Scientist: The target is the Chryseobacterium protein annotated as containing a C-terminal domain of the chromosomal replication initiator DnaA, and our sequence may be just one domain of it. The binder is a helical minibinder of 86 residues.

Target sequence: MSKEVLLKVCKIVSDEVGVTPKVLRSQSRKQQLVFGRMIFVIICRNKFNIKTNDIADYFGLTIGSIYAYLKNCSIELKHNAVFRKDYESILERINKNKALTKGVKSNQRR

Starting binder: MELTEEQKELVRGFVESNRAEYEAYLAEGLSKEEAAEKVIYYNRYDLHSAVVEKFGSTLSFDEINELYFFITDDKREFLVNEFLKL

Predicted structure:
């Protein structure tokens, strides 16, 4: 259940960042990948309520690393419009993904 | 509006720093424009960070973000052309 969400969110994030899921999950410290991982972590934690342990296990990281990503993600969301734009674009793709929004009422008018 | 000389220098520095990646895309068979667009896309965070590094002592975060989009949207043709000159 949470593994399925982790896989799908990882695919969407890696596509937006322009890498494979394997590269996104690697140990590389390239800024593009660090910011992609931040987006992945905050979406899994905040939108899907996936436990930090499960996120950490998916990436092969410590829980402390996940908390660092969440902290840095807050800072970047406030101050970095490039990060915010990517985050919003990825959220929009997730909200349109039928498998991720299964059982949620999607026929709301604005 | 026009880019200042400082802003042009920032763009030229970004382009030079990414010359190797640009040339690798050309070697893969991409056109010059396709290669430039890919480099700009995959290094968008590095470009934003360069704007922060050069202008962060004098600009607010909002002004930094506005400048980034001025460079990448309004003045994108200048940015791309600097790659084409390589």
């Amino acid at each position: 259940m949470s593994k399925e969400v982790l896989l799908k969110v990882c695919k969407i994030v890696s596509d937006e960042v322009g890498v494979t899921p394997k590269v996104l999950r690697s140990q590389s410290r390239k800024q593009q990948l660090v910011f992609g991982r931040m987006i992945f972590v905050i979406i899994c934690r905040n939108k899907f309520n996936i436990k930090t342990n499960d996120i950490a296990d998916y990436f092969g990281l410590t829980i402390g690393s996940i908390y660092a990503y969440l902290k840095n993600c807050s800072i970047e969301l406030k101050h970095n419009a490039v990060f915010r734009k990517d985050y919003e674009s990825i959220l929009e793709r997730i909200n349109k993904n039928k498998a991720l929004t299964k059982g949620v009422k999607s026929n709301q008018r604005r | 509006m026009e880019l200042t000389e400082e802003q042009k220098e920032l763009v030229r520095g970004f382009v030079e720093s990414n010359r190797a990646e640009y040339e690798a895309y050309l070697a893969e068979g991409l056109s010059k424009e396709e290669a430039a667009e890919k480099v700009i896309y995959y290094n968008r965070y590095d470009l934003h960070s360069a704007v922060v590094e050069k202008f962060g002592s004098t600009l607010s975060f909002d002004e930094i973000n506005e400048l980034y989009f001025f460079i990448t949207d309004d003045k994108r043709e200048f940015l791309v052309n600097e790659f084409l000159k390589l």

Where is the site?

Colleague: It spans three parts of the target: Glu16 to Gly18, where a helix runs into a loop; the helical residues Gln31, Gln32 and Phe35; and the mostly helical stretch from His79 to Asp86. The binder faces them with its second and third helices. All structures and binding effects here are computed estimates that no experiment has tested.

Scientist: The first trial combines N65I and Y68W in the binder's third helix. Asn65 hydrogen-bonds to the backbone of the target's His79 and Ala81 and rests against Ala81, while Tyr68 touches the target's Val82. Do these mutations cost us any binding?

Colleague: Yes, a large loss is predicted, and the variant has no reliable placement on the target. Isoleucine's side chain cannot make those hydrogen bonds, and tryptophan needs more room, so either could be responsible. The starting design stays as the parent sequence, the one we build on.

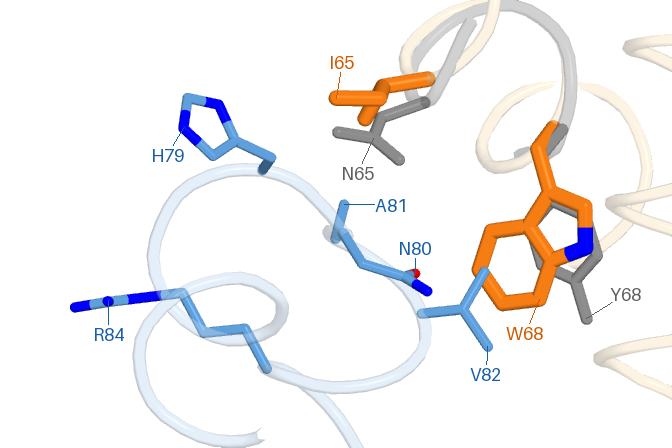
N65I and Y68W near the target's His79, Ala81 and Val82, with old side chains gray, new ones orange and target residues blue. Only one of the repeated predictions is pictured each time, with dashes for its possible hydrogen bonds; the description keeps to bonds found in a majority of the models.

Scientist: The binder's Tyr41, in its second helix, hydrogen-bonds to the backbone of the target's Glu16, and its Phe61, in the third, lies against the target's His79. What's the binding outcome of Y41H with F61D?

Colleague: A steep predicted reduction, with no dependable pose. Histidine may be too short to reach Glu16, and aspartate replaces a broad ring with a small charged group.

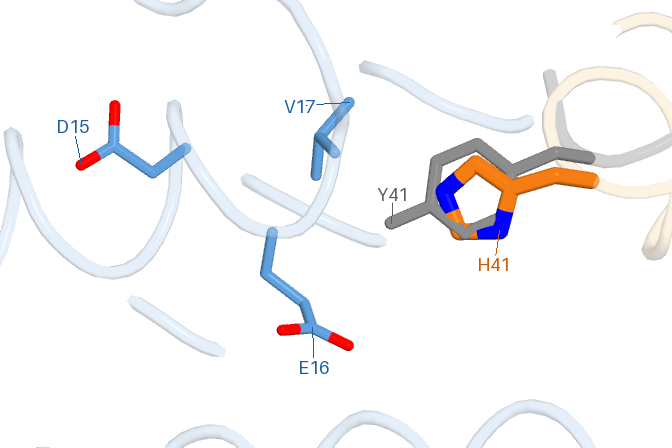
Y41H beside the target's Asp15, Glu16 and Val17.

Scientist: F61G and N65E alter both binder residues that touch His79. Does this variant bind more tightly than the parent sequence?

Colleague: No, far less tightly by prediction, and its position is uncertain. Glycine leaves no side chain to pack with, and glutamate cannot donate a hydrogen bond to a backbone carbonyl as asparagine can. Both may contribute.

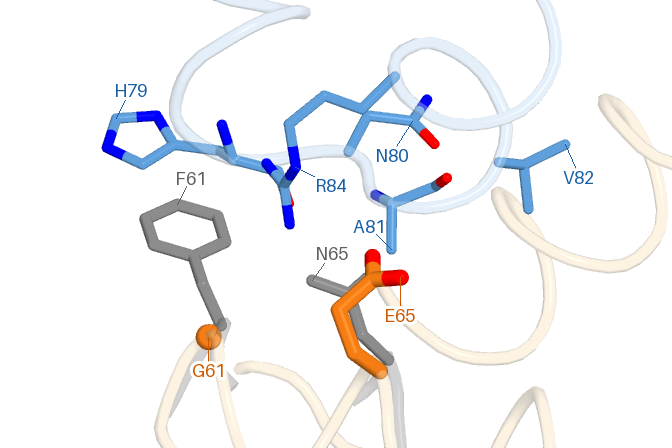
N65E and F61G, laid onto the earlier design's pose, near the target's His79 to Val82 and Arg84.

Scientist: Y41F with N65E changes the residues that bond to the target's backbone at Glu16 and at His79 and Ala81. Does binding get worse or better?

Colleague: Worse, the modelling suggests, again without a trustworthy pose. Phenylalanine lacks tyrosine's hydroxyl, so the pair may weaken polar attachments on both helices at once.

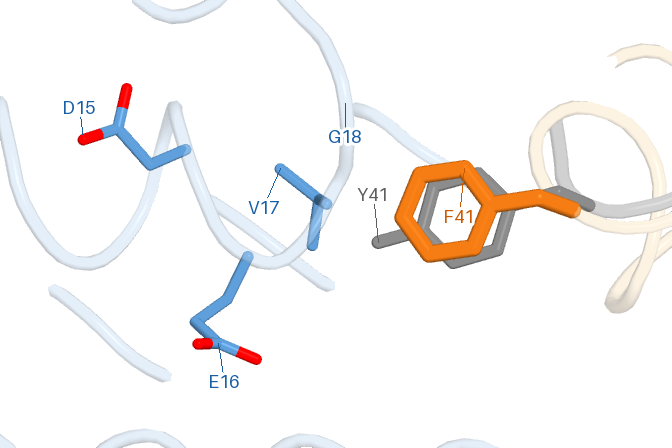
Y41F alongside the target's Asp15 to Gly18.

Scientist: The binder's Tyr42, in the second helix, packs against the target's Val17 and Gly18. Does Y42Q make this a better binder?

Colleague: Yes, a much better one in the predictions. Gln42 still touches Gly18, and now hydrogen-bonds to its backbone and to the target's Gln32. A flexible amide probably suits this exposed loop backbone better than a bulky ring does. Y42Q enters the parent sequence.

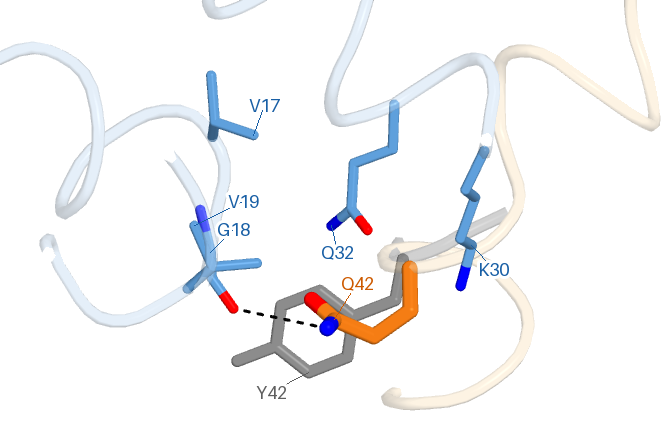
Y42Q among the target's Val17, Gly18, Lys30 and Gln32.

Scientist: Now take Y41L, Q42N and Y45F. Tyr41 bonds to Glu16, and Gln42 to Gly18 and Gln32. The binder's Tyr45 sits among the target's Gln31, Phe35, Val82, Phe83 and Asp86, hydrogen-bonding to the last. Does the trio strengthen binding?

Colleague: No, predicted binding gets much weaker. Leu41 makes no lasting contact, the shorter Asn42 keeps only a backbone-mediated bond with Gln32, and Phe45 keeps most of the packing but loses the Asp86 bond. The lost hydrogen bonds are a plausible cause, though we can't apportion the blame.

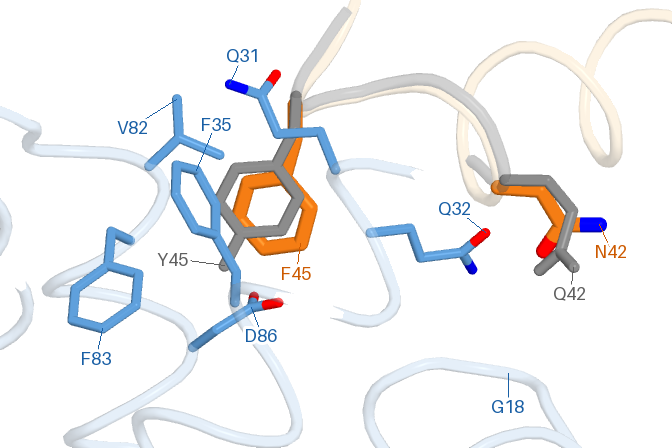
Y45F and Q42N with the target's Gly18, Gln32, Phe35, Val82 and Asp86.

Scientist: In the binder's second helix, Asp46 grazes the target's Gln31 and Ser49 hydrogen-bonds to it. Phe61 still meets His79. Do we give up any binding with D46I, S49Q and F61Y?

Colleague: Yes, binding is predicted to drop. Ile46 has no consistent contact, Gln49 only brushes Gln31, and Tyr61 stays against His79. Losing serine's bond may matter, but no mutation is isolated here.

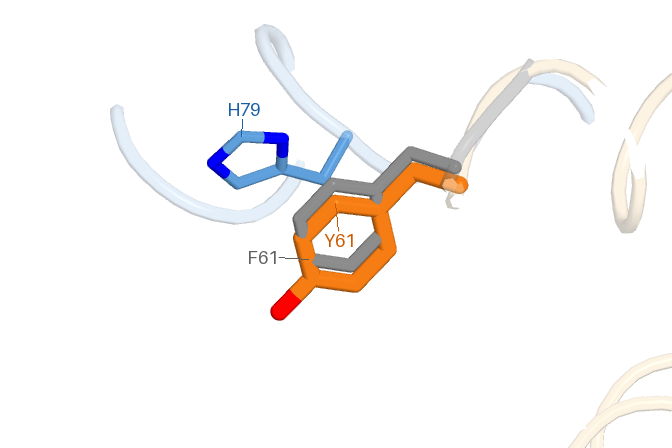
F61Y next to the target's His79.

Scientist: What comes of F61R with N65L, replacing the ring on His79 and the amide that bonds to His79 and Ala81?

Colleague: A large reduction in computed binding, with no convincing pose. Leucine is about asparagine's size but has no polar group for the target's backbone, and arginine adds a flexible positive charge. Either might hurt.

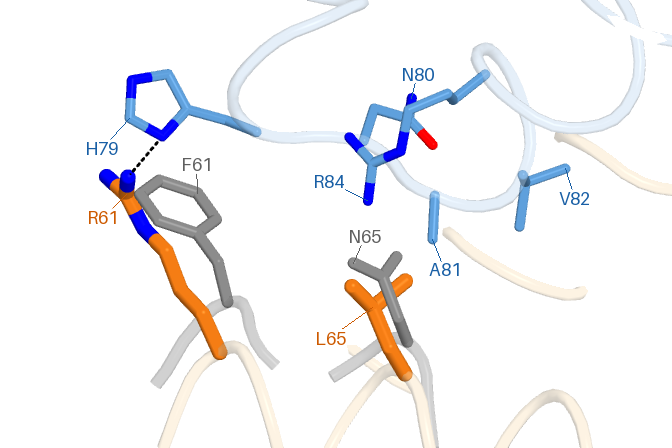
N65L and F61R near the target's His79, Ala81 and Arg84.

Scientist: F61H with N65F changes those same contacts. Is that variant tighter than the parent sequence?

Colleague: No, it is expected to bind far less tightly, and it has no settled placement. Histidine keeps a ring at 61, but phenylalanine at 65 adds bulk and removes the hydrogen-bonding group, which makes it the likelier culprit.

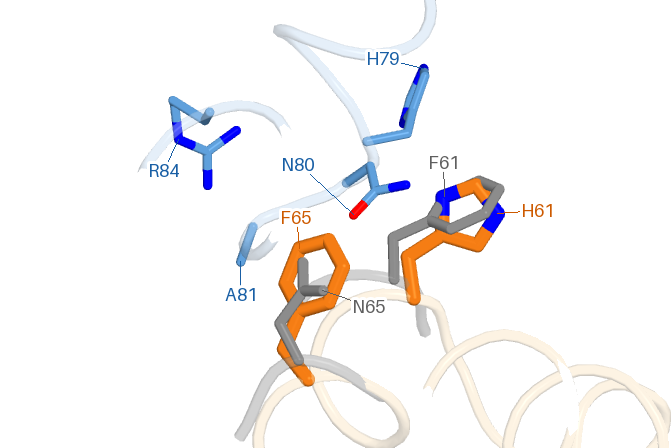
N65F and F61H facing the target's His79, Asn80, Ala81 and Arg84.

Scientist: Next are Q42A, R44H and Y45F. Gln42 bonds to Gly18 and Gln32, and Tyr45 packs around Phe35 and bonds to Asp86. The binder's Arg44 bonds to Val17's backbone, touches Val82 and forms a salt bridge with Asp86. Worse or better?

Colleague: Much worse, most likely, and no pose is reliable enough to read contacts from. Chemically, the set removes the amide at 42 and disturbs both partners of Asp86, which could explain it.

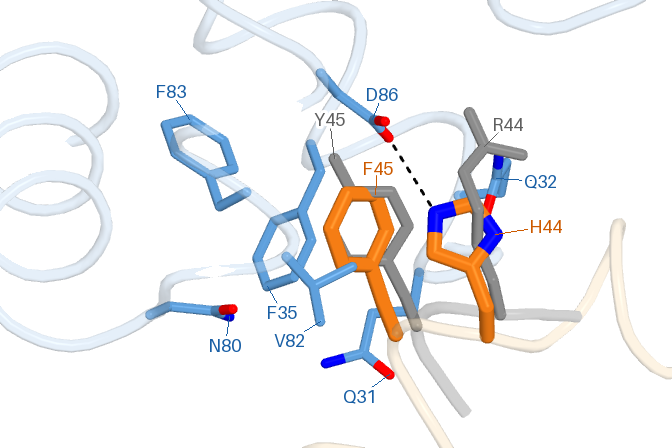
Y45F and R44H near the target's Gln32, Phe35, Val82 and Asp86.

Scientist: Do D46K, F61R and N65D improve the binder? The old residues skim Gln31, pack on His79 and bond to the His79 and Ala81 backbone, respectively.

Colleague: No, they make a far worse one by prediction, with its placement unresolved. Aspartate has asparagine's shape but lacks its hydrogen-bond donor. That may count, although the other charge changes cloud the picture.

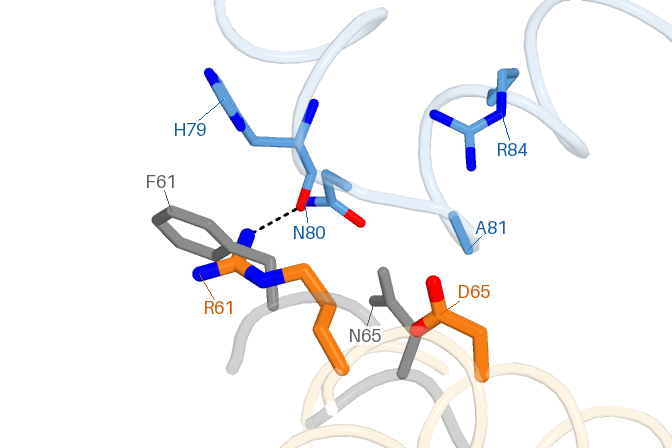
N65D and F61R beside the target's His79, Ala81 and Arg84.

Scientist: Does F61R alone, replacing the ring against His79, strengthen binding?

Colleague: No, modelled binding weakens. Arg61 still touches His79, but perhaps less snugly than a ring. This loss is smaller than when N65L accompanied it, which points to a separate cost of replacing Asn65.

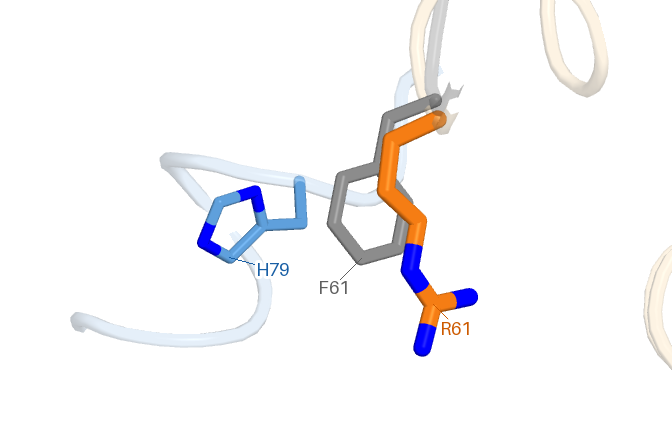
F61R against the target's His79.

Scientist: R19K changes a residue in the binder's first helix with no steady target contact, and F61H changes the His79 partner. Does the pair cost us anything?

Colleague: No, it gains predicted binding. His61 packs against His79 and Lys19 makes no lasting contact, so the contacts don't explain the gain. A compact polar ring may suit His79, but neither mutation is tested alone. Both join the parent sequence.

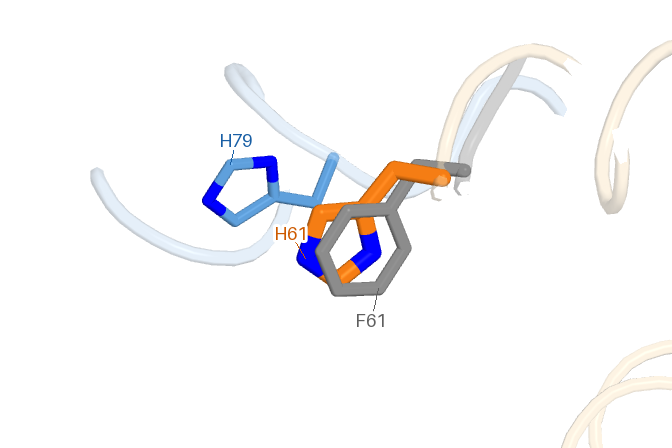
F61H adjoining the target's His79.

Scientist: Arg44 now touches Val82 and keeps its salt bridge to Asp86. What's the outcome of R44Q?

Colleague: No meaningful shift is predicted. Gln44 stays on Val82 and hydrogen-bonds to Gln32 and Asp86. Elsewhere, Tyr41 and Gln42 gain contacts with Val17, and Tyr45 with Gln32, while Gln42's bond to Gln32 and Ser49's to Gln31 disappear. These exchanges seem to balance, so the salt bridge looks replaceable. The parent sequence keeps arginine.

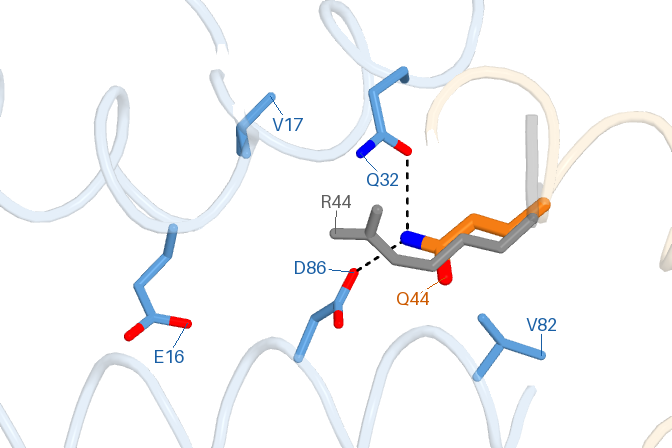
R44Q among the target's Val17, Gln32, Val82 and Asp86.

Scientist: Gln42 bonds to Gly18 and Gln32, and the binder's His48, also in the second helix, packs against the target's Asn80 and Val82. Does Q42G with H48F bind more tightly?

Colleague: No, much less tightly according to the models. Phe48 keeps both contacts, but Gly42 loses the hydrogen bonds and hardly reaches Gln32. Glycine also tends to destabilize helices. I suspect position 42, without being able to clear H48F.

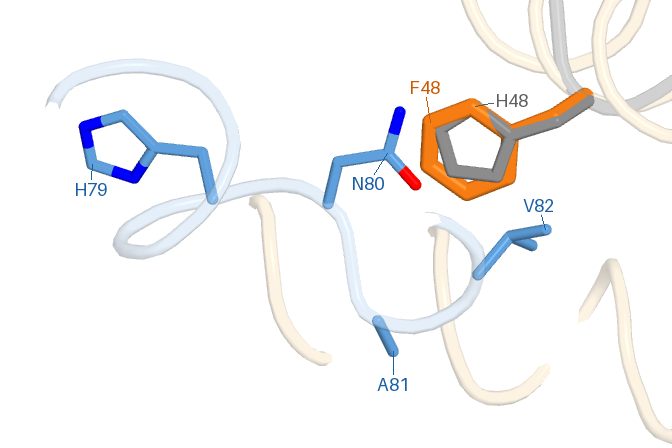
H48F near the target's Asn80 and Val82.

Scientist: Consider Y41K, R44Q and E77D. Tyr41 bonds to Glu16's backbone, Arg44 meets Val82 and Asp86, and Glu77, in the binder's third helix, has no regular target contact. Does binding get worse or better?

Colleague: Better, most likely. Lys41 keeps the Glu16 bond, packs on Val17 and bonds to Gln32 through its own backbone. Gln44 bonds to Gln32 and Asp86, and Asp77 has no steady contact. As with R44Q alone, Gln42 trades Gln32 for Val17's backbone and Ser49 lets go of Gln31. The binder's Phe69 also gains Val82.

Since R44Q alone is neutral, the gain probably needs one of its companions. Lysine is the natural candidate, being a long donor with a positive charge near an acidic helix end, but it isn't isolated. All three mutations carry forward.

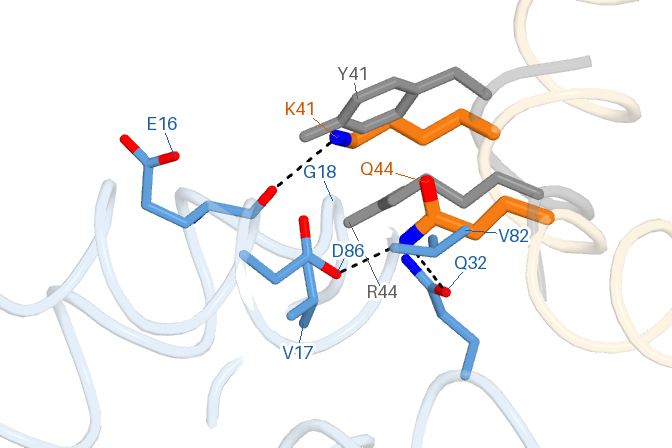
R44Q and Y41K with the target's Glu16, Val17, Gln32, Val82 and Asp86.

Scientist: Phe69, in the third helix, lies against the target's Ala81, Val82 and Lys85. Does F69M make a better binder?

Colleague: No, a worse one in the predictions. Met69 retains only Ala81. The broad ring apparently covers this surface in a way a slender chain cannot, so phenylalanine stays.

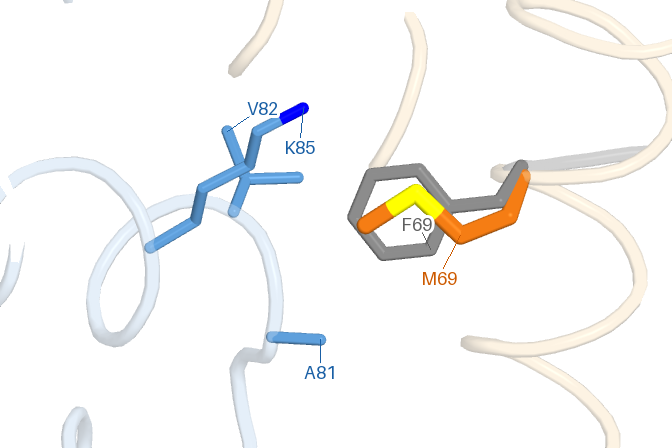
F69M by the target's Ala81, Val82 and Lys85.

Scientist: Which design comes out best overall?

Colleague: The one carrying R19K, Y41K, Y42Q, R44Q, F61H and E77D. It is predicted to bind far better than the start, with a confidently modelled interface in which the binder's Glu21 and Asn43 also engage the target's Lys30.

Final binder: MELTEEQKELVRGFVESNKAEYEAYLAEGLSKEEAAEKVIKQNQYDLHSAVVEKFGSTLSHDEINELYFFITDDKRDFLVNEFLKL

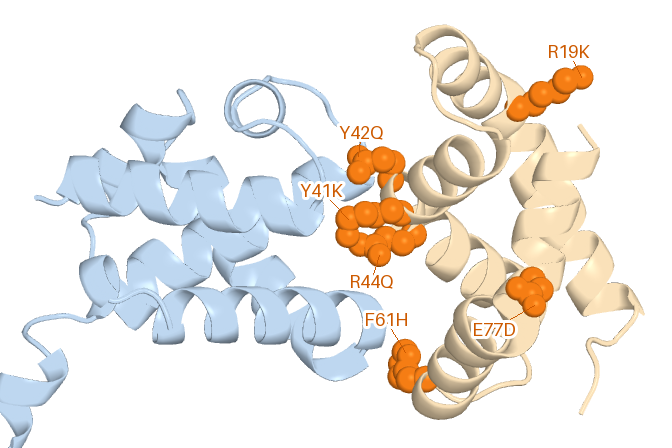
The whole final complex, with the target pale blue, the binder pale orange and side chains that differ from the start as orange spheres.

Scientist: So what does this target want from a binder?

Colleague: The predictions favor packing around its Val82, bordered by hydrogen bonds. On the binder, Tyr45, His48, Tyr68 and Phe69 supply the packing, with Tyr45 also bonding to Asp86. The target's backbone from Glu16 to Gly18 appears to want long donors: glutamine at binder position 42, the clearest single gain, and lysine or tyrosine at 41. Position 44 takes glutamine or arginine to reach Asp86. Histidine or phenylalanine at 61 suits His79, and asparagine at 65 bonds to the backbone nearby.

They disfavor arginine at 61 and methionine at 69, each tested alone. Variants that replace Asn65, shorten Gln42 or remove Tyr45's hydroxyl all fare badly too, though always alongside other mutations, so those warnings are less certain.